Scientist: The target is a DsrE family protein from Bacteroidota, or possibly one domain of it: MKNIKLLLLFVLLATSTNLFAQKKQHKIVFQFTNANDTMQQKAFVKQLENLTEYWPKAKYEVVLYNQGIELLMITNTFYLERLTALKNKGVQFLICENTLKNRKLSKDIFVKELVAYIPAGIAEIVEKQEQGWSYIKGGF

The starting minibinder is: SLEEEQRDYRQYVRNVRRHLRQLKQEARAAGGEEEAEKFALIRQMEAQFRKPAQAYHEEVQRKKRRAQQ

Predicted structure:
Amino acid sequence: MKNIKLLLLFVLLATSTNLFAQKKQHKIVFQFTNANDTMQQKAFVKQLENLTEYWPKAKYEVVLYNQGIELLMITNTFYLERLTALKNKGVQFLICENTLKNRKLSKDIFVKELVAYIPAGIAEIVEKQEQGWSYIKGGF
Amino acid sequence: SLEEEQRDYRQYVRNVRRHLRQLKQEARAAGGEEEAEKFALIRQMEAQFRKPAQAYHEEVQRKKRRAQQ
């Protein structure tokens, strides 16, 4: 009788602490598909800066596909220093390999220090949402 | 502001030139057929960069003239 009540109390306390820990960690996945002009790049960089300032300990992924991969092309990156600062704060910039295959693009055209690669951009966004990440459409 | 845009543009140009120099060094180190493929890519990147950079520079100068009038 006393051992059963003590066990139930321990289980209740353990589950309560897990709920609090999960609620404190924000995890955000951004979809970014359009880096056509400097106005789009500036707007998105500002969004990332605003959120990383507001939640400095959150996890941030940026999934780049379609024309979004141009954010980190050497010849198209207008805000390299600000993007580098964001990466140093833990923002991950993920290039869709299927986009590279379809457009027959070399990885050499990207800023190596800032990018990582994933097989499929859409699939990454789906998987992160299934893992409890919040979704934001990047830019305007 | 116009001054901020000019500073951003100069920094962008400097960054592109620096990365293209790094790519050329990597191409020479690779050698052989890979070197030729990398230099072909670098020439394409240089051509793309020169045209947009000139257009952007002309636009900034146009805004600068209008701001002075």

All structures and changes in binding here are computed predictions, unconfirmed by measurement.

Binder Y56, in helix 2, rests against target F78. Hypothetically, would Y56Q make binding worse or better?

Colleague: Neither, in the prediction. Glutamine keeps no steady hold on the target, while a salt bridge appears between binder E4 and target K42. The ring seems dispensable in this design, which remains the current lead.

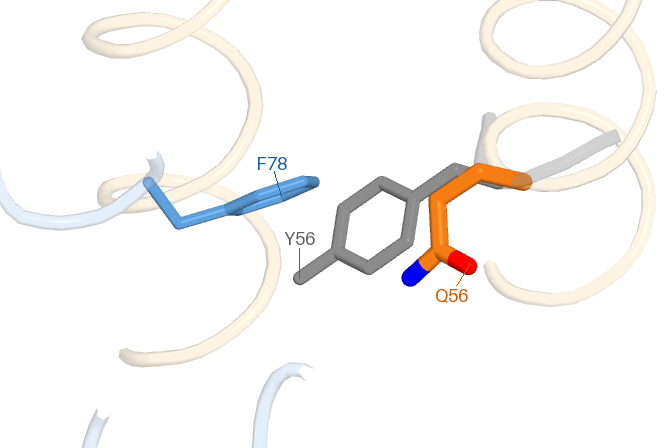
Y56Q beside target F78, with the old side chain in gray, the new one in orange and target residues in blue. These views use one predicted model apiece and draw its polar contacts as dashes; only those that persist from model to model count as bonds in the text.

Scientist: E26, in the binder's helix 1, forms a salt bridge with target K112. Tell me plainly whether E26N helps or harms.

Colleague: Neither, really, as modelled, so it isn't kept. The neutral asparagine loses the bridge. Charge pairs exposed to water often contribute little, which may be the case here.

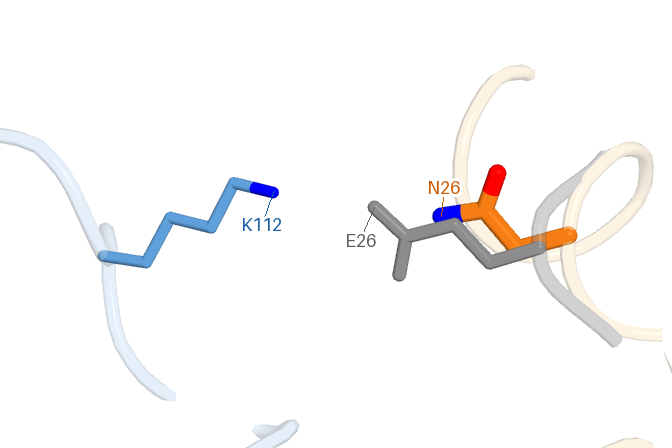
E26N with target K112.

Scientist: Binder Q11, in helix 1, lies against target E81 and hydrogen-bonds to it. What's the likely effect of Q11D?

Colleague: Likely no real change, and the current lead stays. Aspartate puts a negative charge near E81, but binder R14 now pairs with that glutamate, and binder E4 with target K42. Those bridges may offset the repulsion.

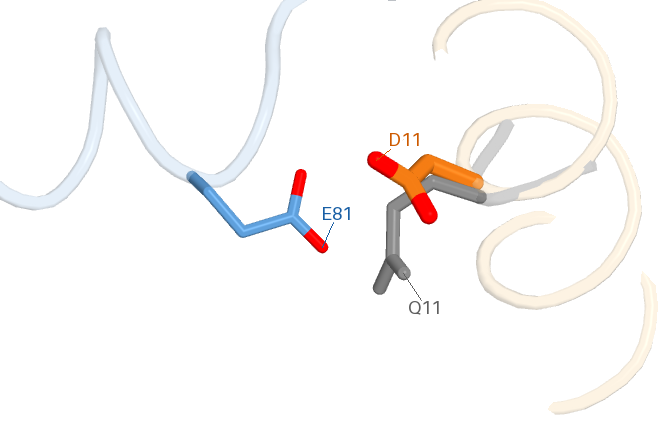
Q11D with target E81.

Scientist: Binder Y12, in helix 1, lies along the target loop from T75 to F78 and hydrogen-bonds to the T75 backbone. Briefly: Y12S and binding?

Colleague: Predicted to impair it severely, so tyrosine stays. The binder can no longer be placed on the target with confidence, leaving no new contacts to interpret. Serine has a hydroxyl too, but presumably lacks the reach and surface to cover that loop.

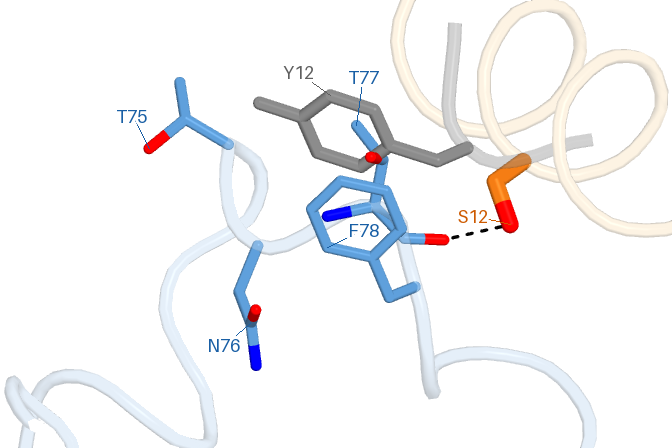
Y12S with target T75, N76, T77 and F78.

Scientist: P52, in the binder's helix 2, has no steady contact with the target. Would P52N be expected to make binding worse or better?

Colleague: Better, by the prediction, and this variant becomes the current lead. N52 hydrogen-bonds to the backbone of target T75. Binder D8 and Y9 settle against target Y79 and F78 respectively, and the E4 bridge to target K42 appears, though binder V16 loses touch with T75. The new hydrogen bond probably helps, as may removing a proline from a helix; this variant can't separate the two.

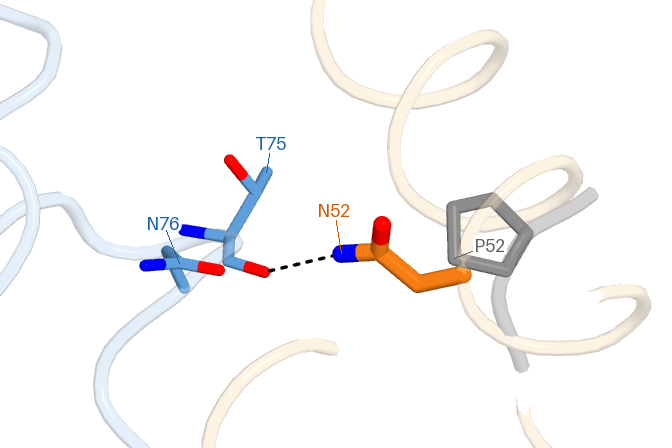
P52N with target T75 and N76.

Scientist: With N52 in place, take binder E5, in helix 1, which makes no lasting target contact. Does E5A help or harm?

Colleague: It's predicted to help, so the current lead now carries P52N/E5A. Alanine only grazes target F78, but binder D8 now meets F78, Q48 meets target T75, and Y56 meets target T38, while the E4 bridge disappears. The gain looks indirect: alanine favors helices, and removing a charged side chain may let its neighbors sit closer.

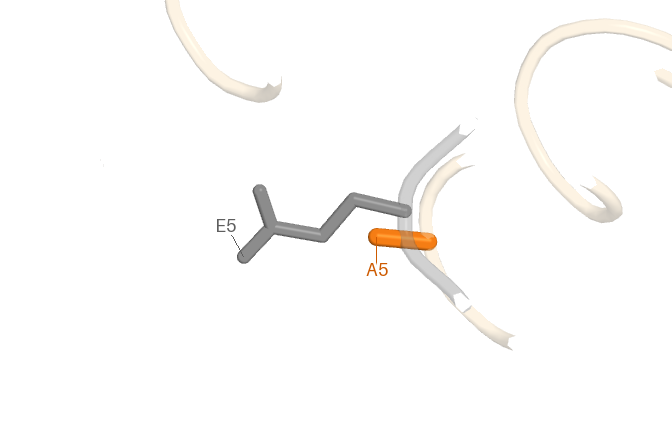
E5A, with no target residue near enough to draw.

Scientist: Binder D8, in helix 1, now leans on target F78. What would D8F likely do?

Colleague: Likely a loss in binding, so it is dropped. Phenylalanine lies against target Y79 and R82 instead. Binder Y9 loses target F78, Y12 loses target N76, and Q11 loses its hydrogen bond to target E81. The bulky ring may fit poorly here, despite finding partners of its own.

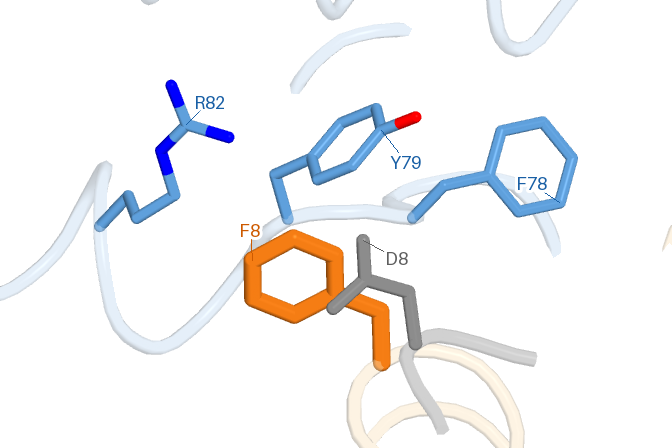
D8F with target F78, Y79 and R82.

Scientist: Binder E26 still pairs with target K112 in the current lead. Briefly: E26N in this background?

Colleague: No predicted effect, and glutamate stays. Asparagine again has no steady partner. The same result in two backgrounds suggests this bridge carries little weight.

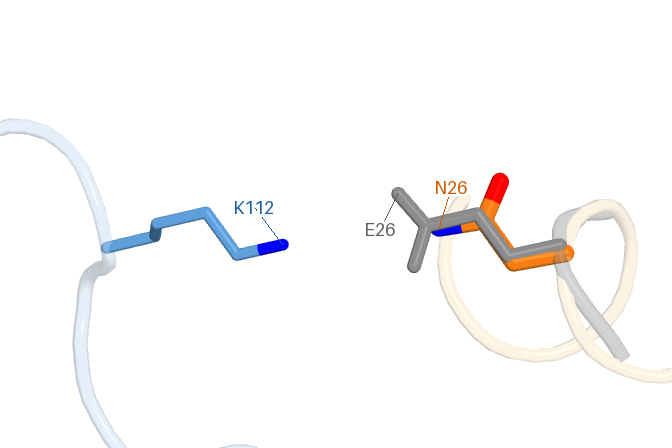
E26N in the P52N/E5A background, with target K112.

Scientist: Its neighbor in helix 1, Q25, has no regular contact with the target. Hypothetically, would Q25R make the binder worse or better?

Colleague: Neither is predicted, so it isn't adopted. Arginine finds no steady contact either, and its added charge probably just sits in water.

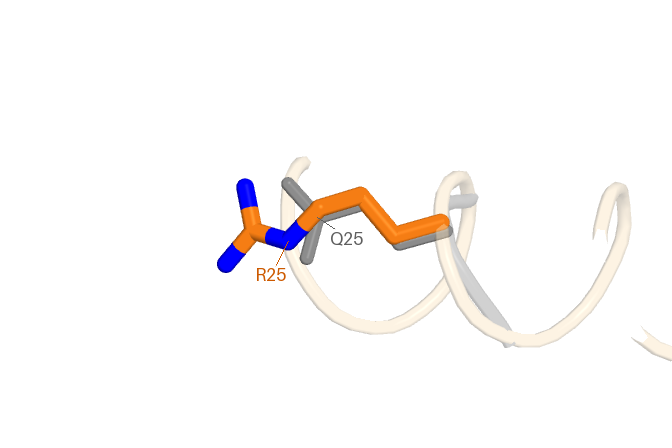
Q25R, with no target residue within drawing range.

Scientist: Back to binder D8, against target F78. Tell me plainly whether D8S helps or harms.

Colleague: Neither, really, in the models, and D8 stays. Serine just brushes target F78 and Y79, and binder H19 gains a hydrogen bond to target E113. The Y9, Q11 and Y12 contacts lost with D8F vanish here too, so those losses alone can't explain that result. Size seems to matter more than charge at this position.

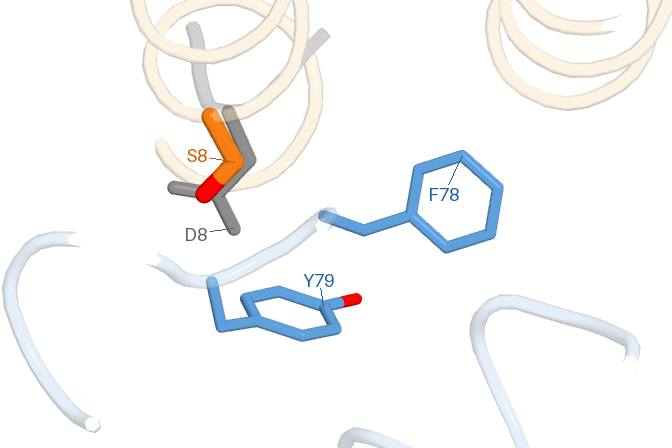
D8S with target F78 and Y79.

Scientist: Binder Q11 still hydrogen-bonds to target E81. What's the likely effect of Q11R?

Colleague: Likely no real change, so the current lead holds. Arginine could in principle pair with E81, but it hardly reaches into contact. With aspartate also tolerated earlier, position 11 appears fairly indifferent to charge.

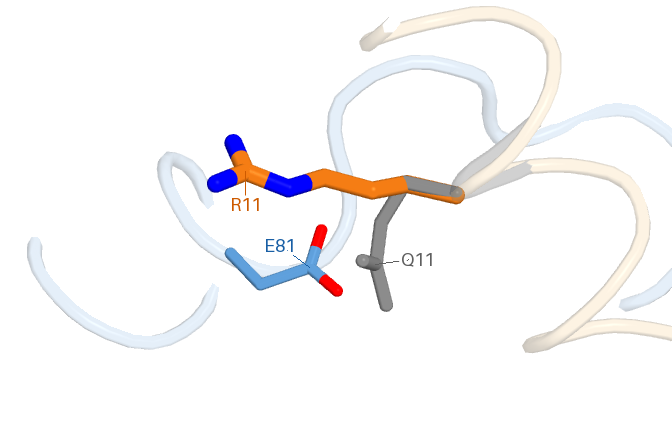
Q11R with target E81.

Scientist: E4, near the start of the binder's helix 1, has no steady partner in the current lead. Briefly: E4F and binding?

Colleague: No effect is expected, and it isn't kept. The ring finds no stable place on the target. Binder D8 and Y9 lose target F78, and Q11 its hydrogen bond to target E81, which suggests those contacts are secondary.

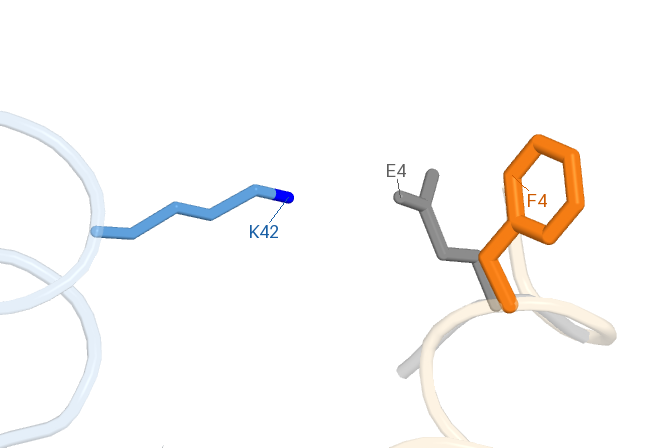
E4F with target K42.

Scientist: Binder V16, in helix 1, sits against target I74. Would V16Y make modelled binding worse or better?

Colleague: Neither, as computed, so valine stays. Tyrosine covers target I74 and T75, and binder H19 reaches target V111. Binder E59 is no longer close to the like charge of target D37, but Q11 loses its hydrogen bond. There seems to be room for a ring, though the extra contact brings no net gain.

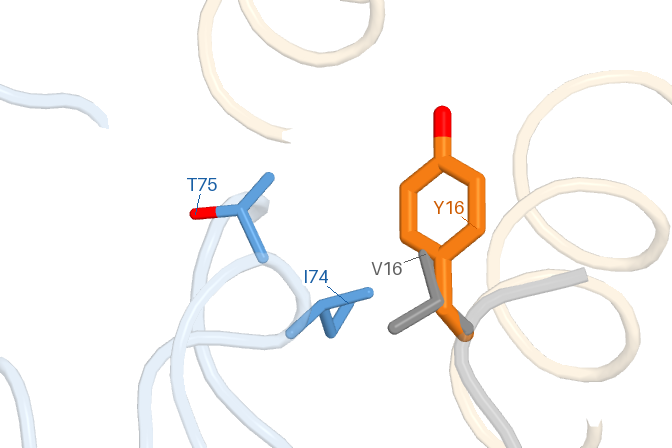
V16Y with target I74 and T75.

Scientist: E26D keeps the charge that pairs binder E26 with target K112. Does it help or harm?

Colleague: Neither, really, by prediction, and the current lead is unchanged. Aspartate makes no steady contact, probably because it is a carbon shorter. As with asparagine, the bridge isn't missed.

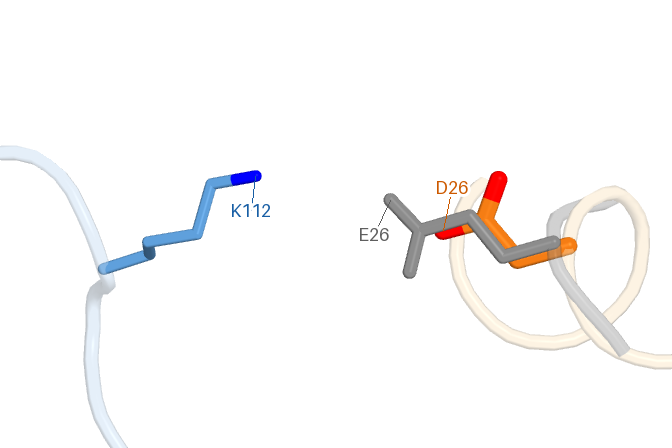
E26D with target K112.

Scientist: Binder Y12 still spans target T75 to F78 and bonds to the T75 backbone. What's the likely effect of Y12N?

Colleague: Likely a large loss in binding, so it is discarded. Asparagine hydrogen-bonds to the target T77 backbone and touches F78, but gives up T75 and N76. Binder D8, Q48 and Y56 lose their packing on target F78, T75 and T38 respectively. A bridge from binder E4 to target K42 and a hydrogen bond from D8 to target Y79 appear, yet these polar contacts apparently can't replace the ring's coverage.

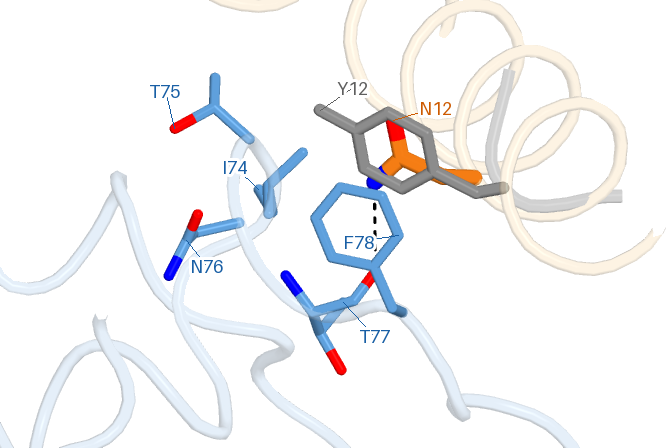
Y12N with target I74, T75, N76, T77 and F78.

Scientist: Binder M45, in helix 2, nestles against target I74, T75 and I109. Briefly: M45P and binding?

Colleague: Predicted to impair it, so methionine stays. Proline scarcely meets T75 and I109. Binder L23 picks up target I74, but D8 and Y9 lose target F78, and Q11 its hydrogen bond. Proline probably costs twice, leaving a largely hydrophobic patch less covered and straining the helix, though the shares are unknown.

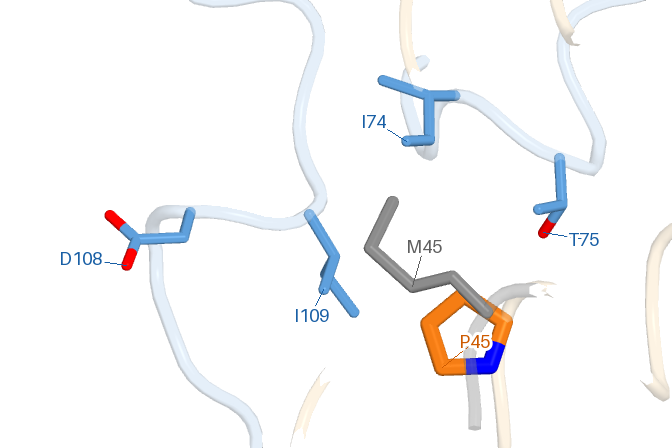
M45P with target I74, T75, D108 and I109.

Scientist: Consider binder Y12 again, stretched along the target's T75 to F78 loop. Hypothetically, would Y12V make binding worse or better?

Colleague: Far worse, in the prediction, and it isn't kept. Valine touches only F78 and cannot make the side-chain hydrogen bond. Binder D8, Q48 and Y56 lose the same packing as with asparagine. A small hydrophobic group seems no better a substitute than a small polar one.

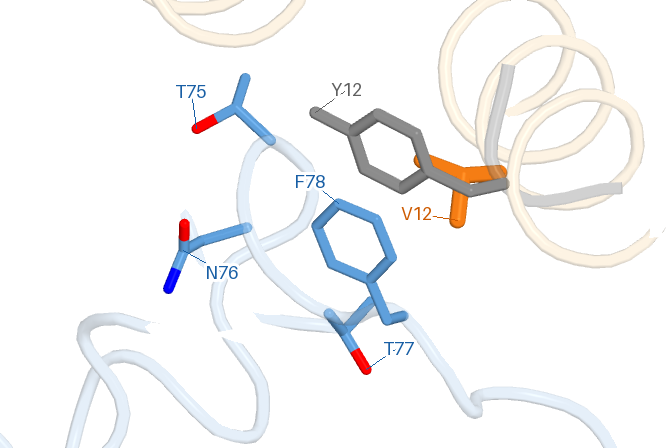
Y12V with target T75, N76, T77 and F78.

Scientist: Y12W puts a larger aromatic where tyrosine covers that loop and bonds to target T75. Tell me plainly whether it helps or harms.

Colleague: It's predicted to harm, though less than the smaller replacements, and Y12 stays. Tryptophan keeps only F78, and the bond to T75 is gone. Binder Q48 loses T75 too, and Y56 loses hydrogen bonds to target Q41 and the N76 backbone. Aromatic bulk may recover something, but the site appears to suit tyrosine's shape and hydroxyl together.

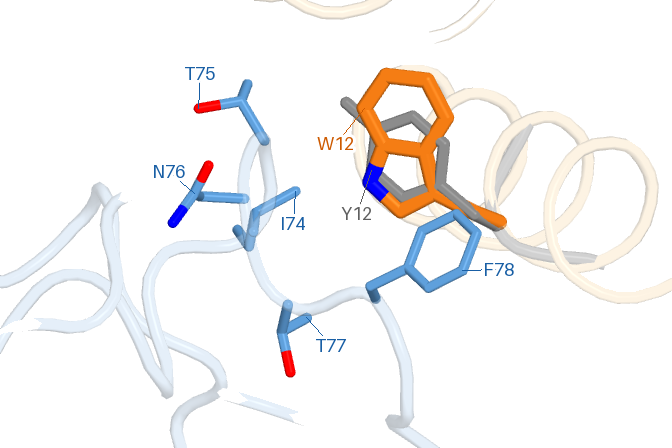
Y12W with target I74, T75, N76, T77 and F78.

Scientist: Binder Y9, in helix 1, rests on target F78. What's the likely effect of Y9F?

Colleague: Likely no real change, so the current lead stands. Phenylalanine keeps the F78 contact, though binder Y12 slips off target N76. The hydroxyl at position 9 seems unnecessary.

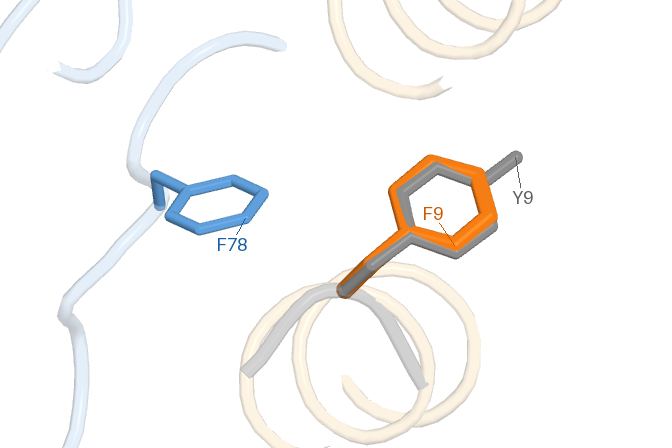
Y9F with target F78.

Scientist: Which design comes out best overall?

Colleague: P52N/E5A, which is predicted to bind far better than the starting design, with a confidently modelled interface. Its sequence is: SLEEAQRDYRQYVRNVRRHLRQLKQEARAAGGEEEAEKFALIRQMEAQFRKNAQAYHEEVQRKKRRAQQ

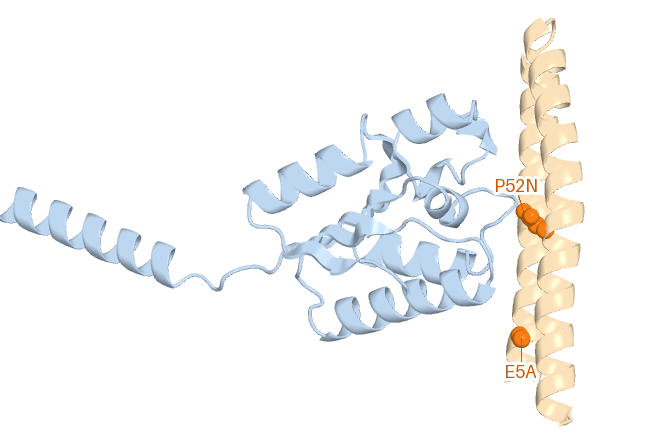
The final complex, with the target in pale blue, the binder in pale orange and the side chains changed from the start as orange spheres.

Scientist: What does this target want from a binder?

Colleague: The predictions favor close coverage of the target's I74 to F78 loop. Above all, they favor tyrosine at binder position 12, lying along that loop and hydrogen-bonding to the T75 backbone. They also favor asparagine over proline at 52, bonding to the backbone of the same residue, alanine over glutamate at 5, and a hydrophobic, helix-friendly side chain such as methionine at 45, over target I74, T75 and I109.

Binder positions 4, 11, 25 and 26 look permissive, 9 accepts tyrosine or phenylalanine, and 16 accepts valine or tyrosine. Y56 makes several contacts in the final design, but its only replacement, neutral in effect, came in the starting background, so its final importance is uncertain.

The predictions argue against replacing Y12, even with tryptophan, against a bulky ring at 8, where small polar residues do better, and against proline at 45 or 52. They give little reason to rely on peripheral salt bridges.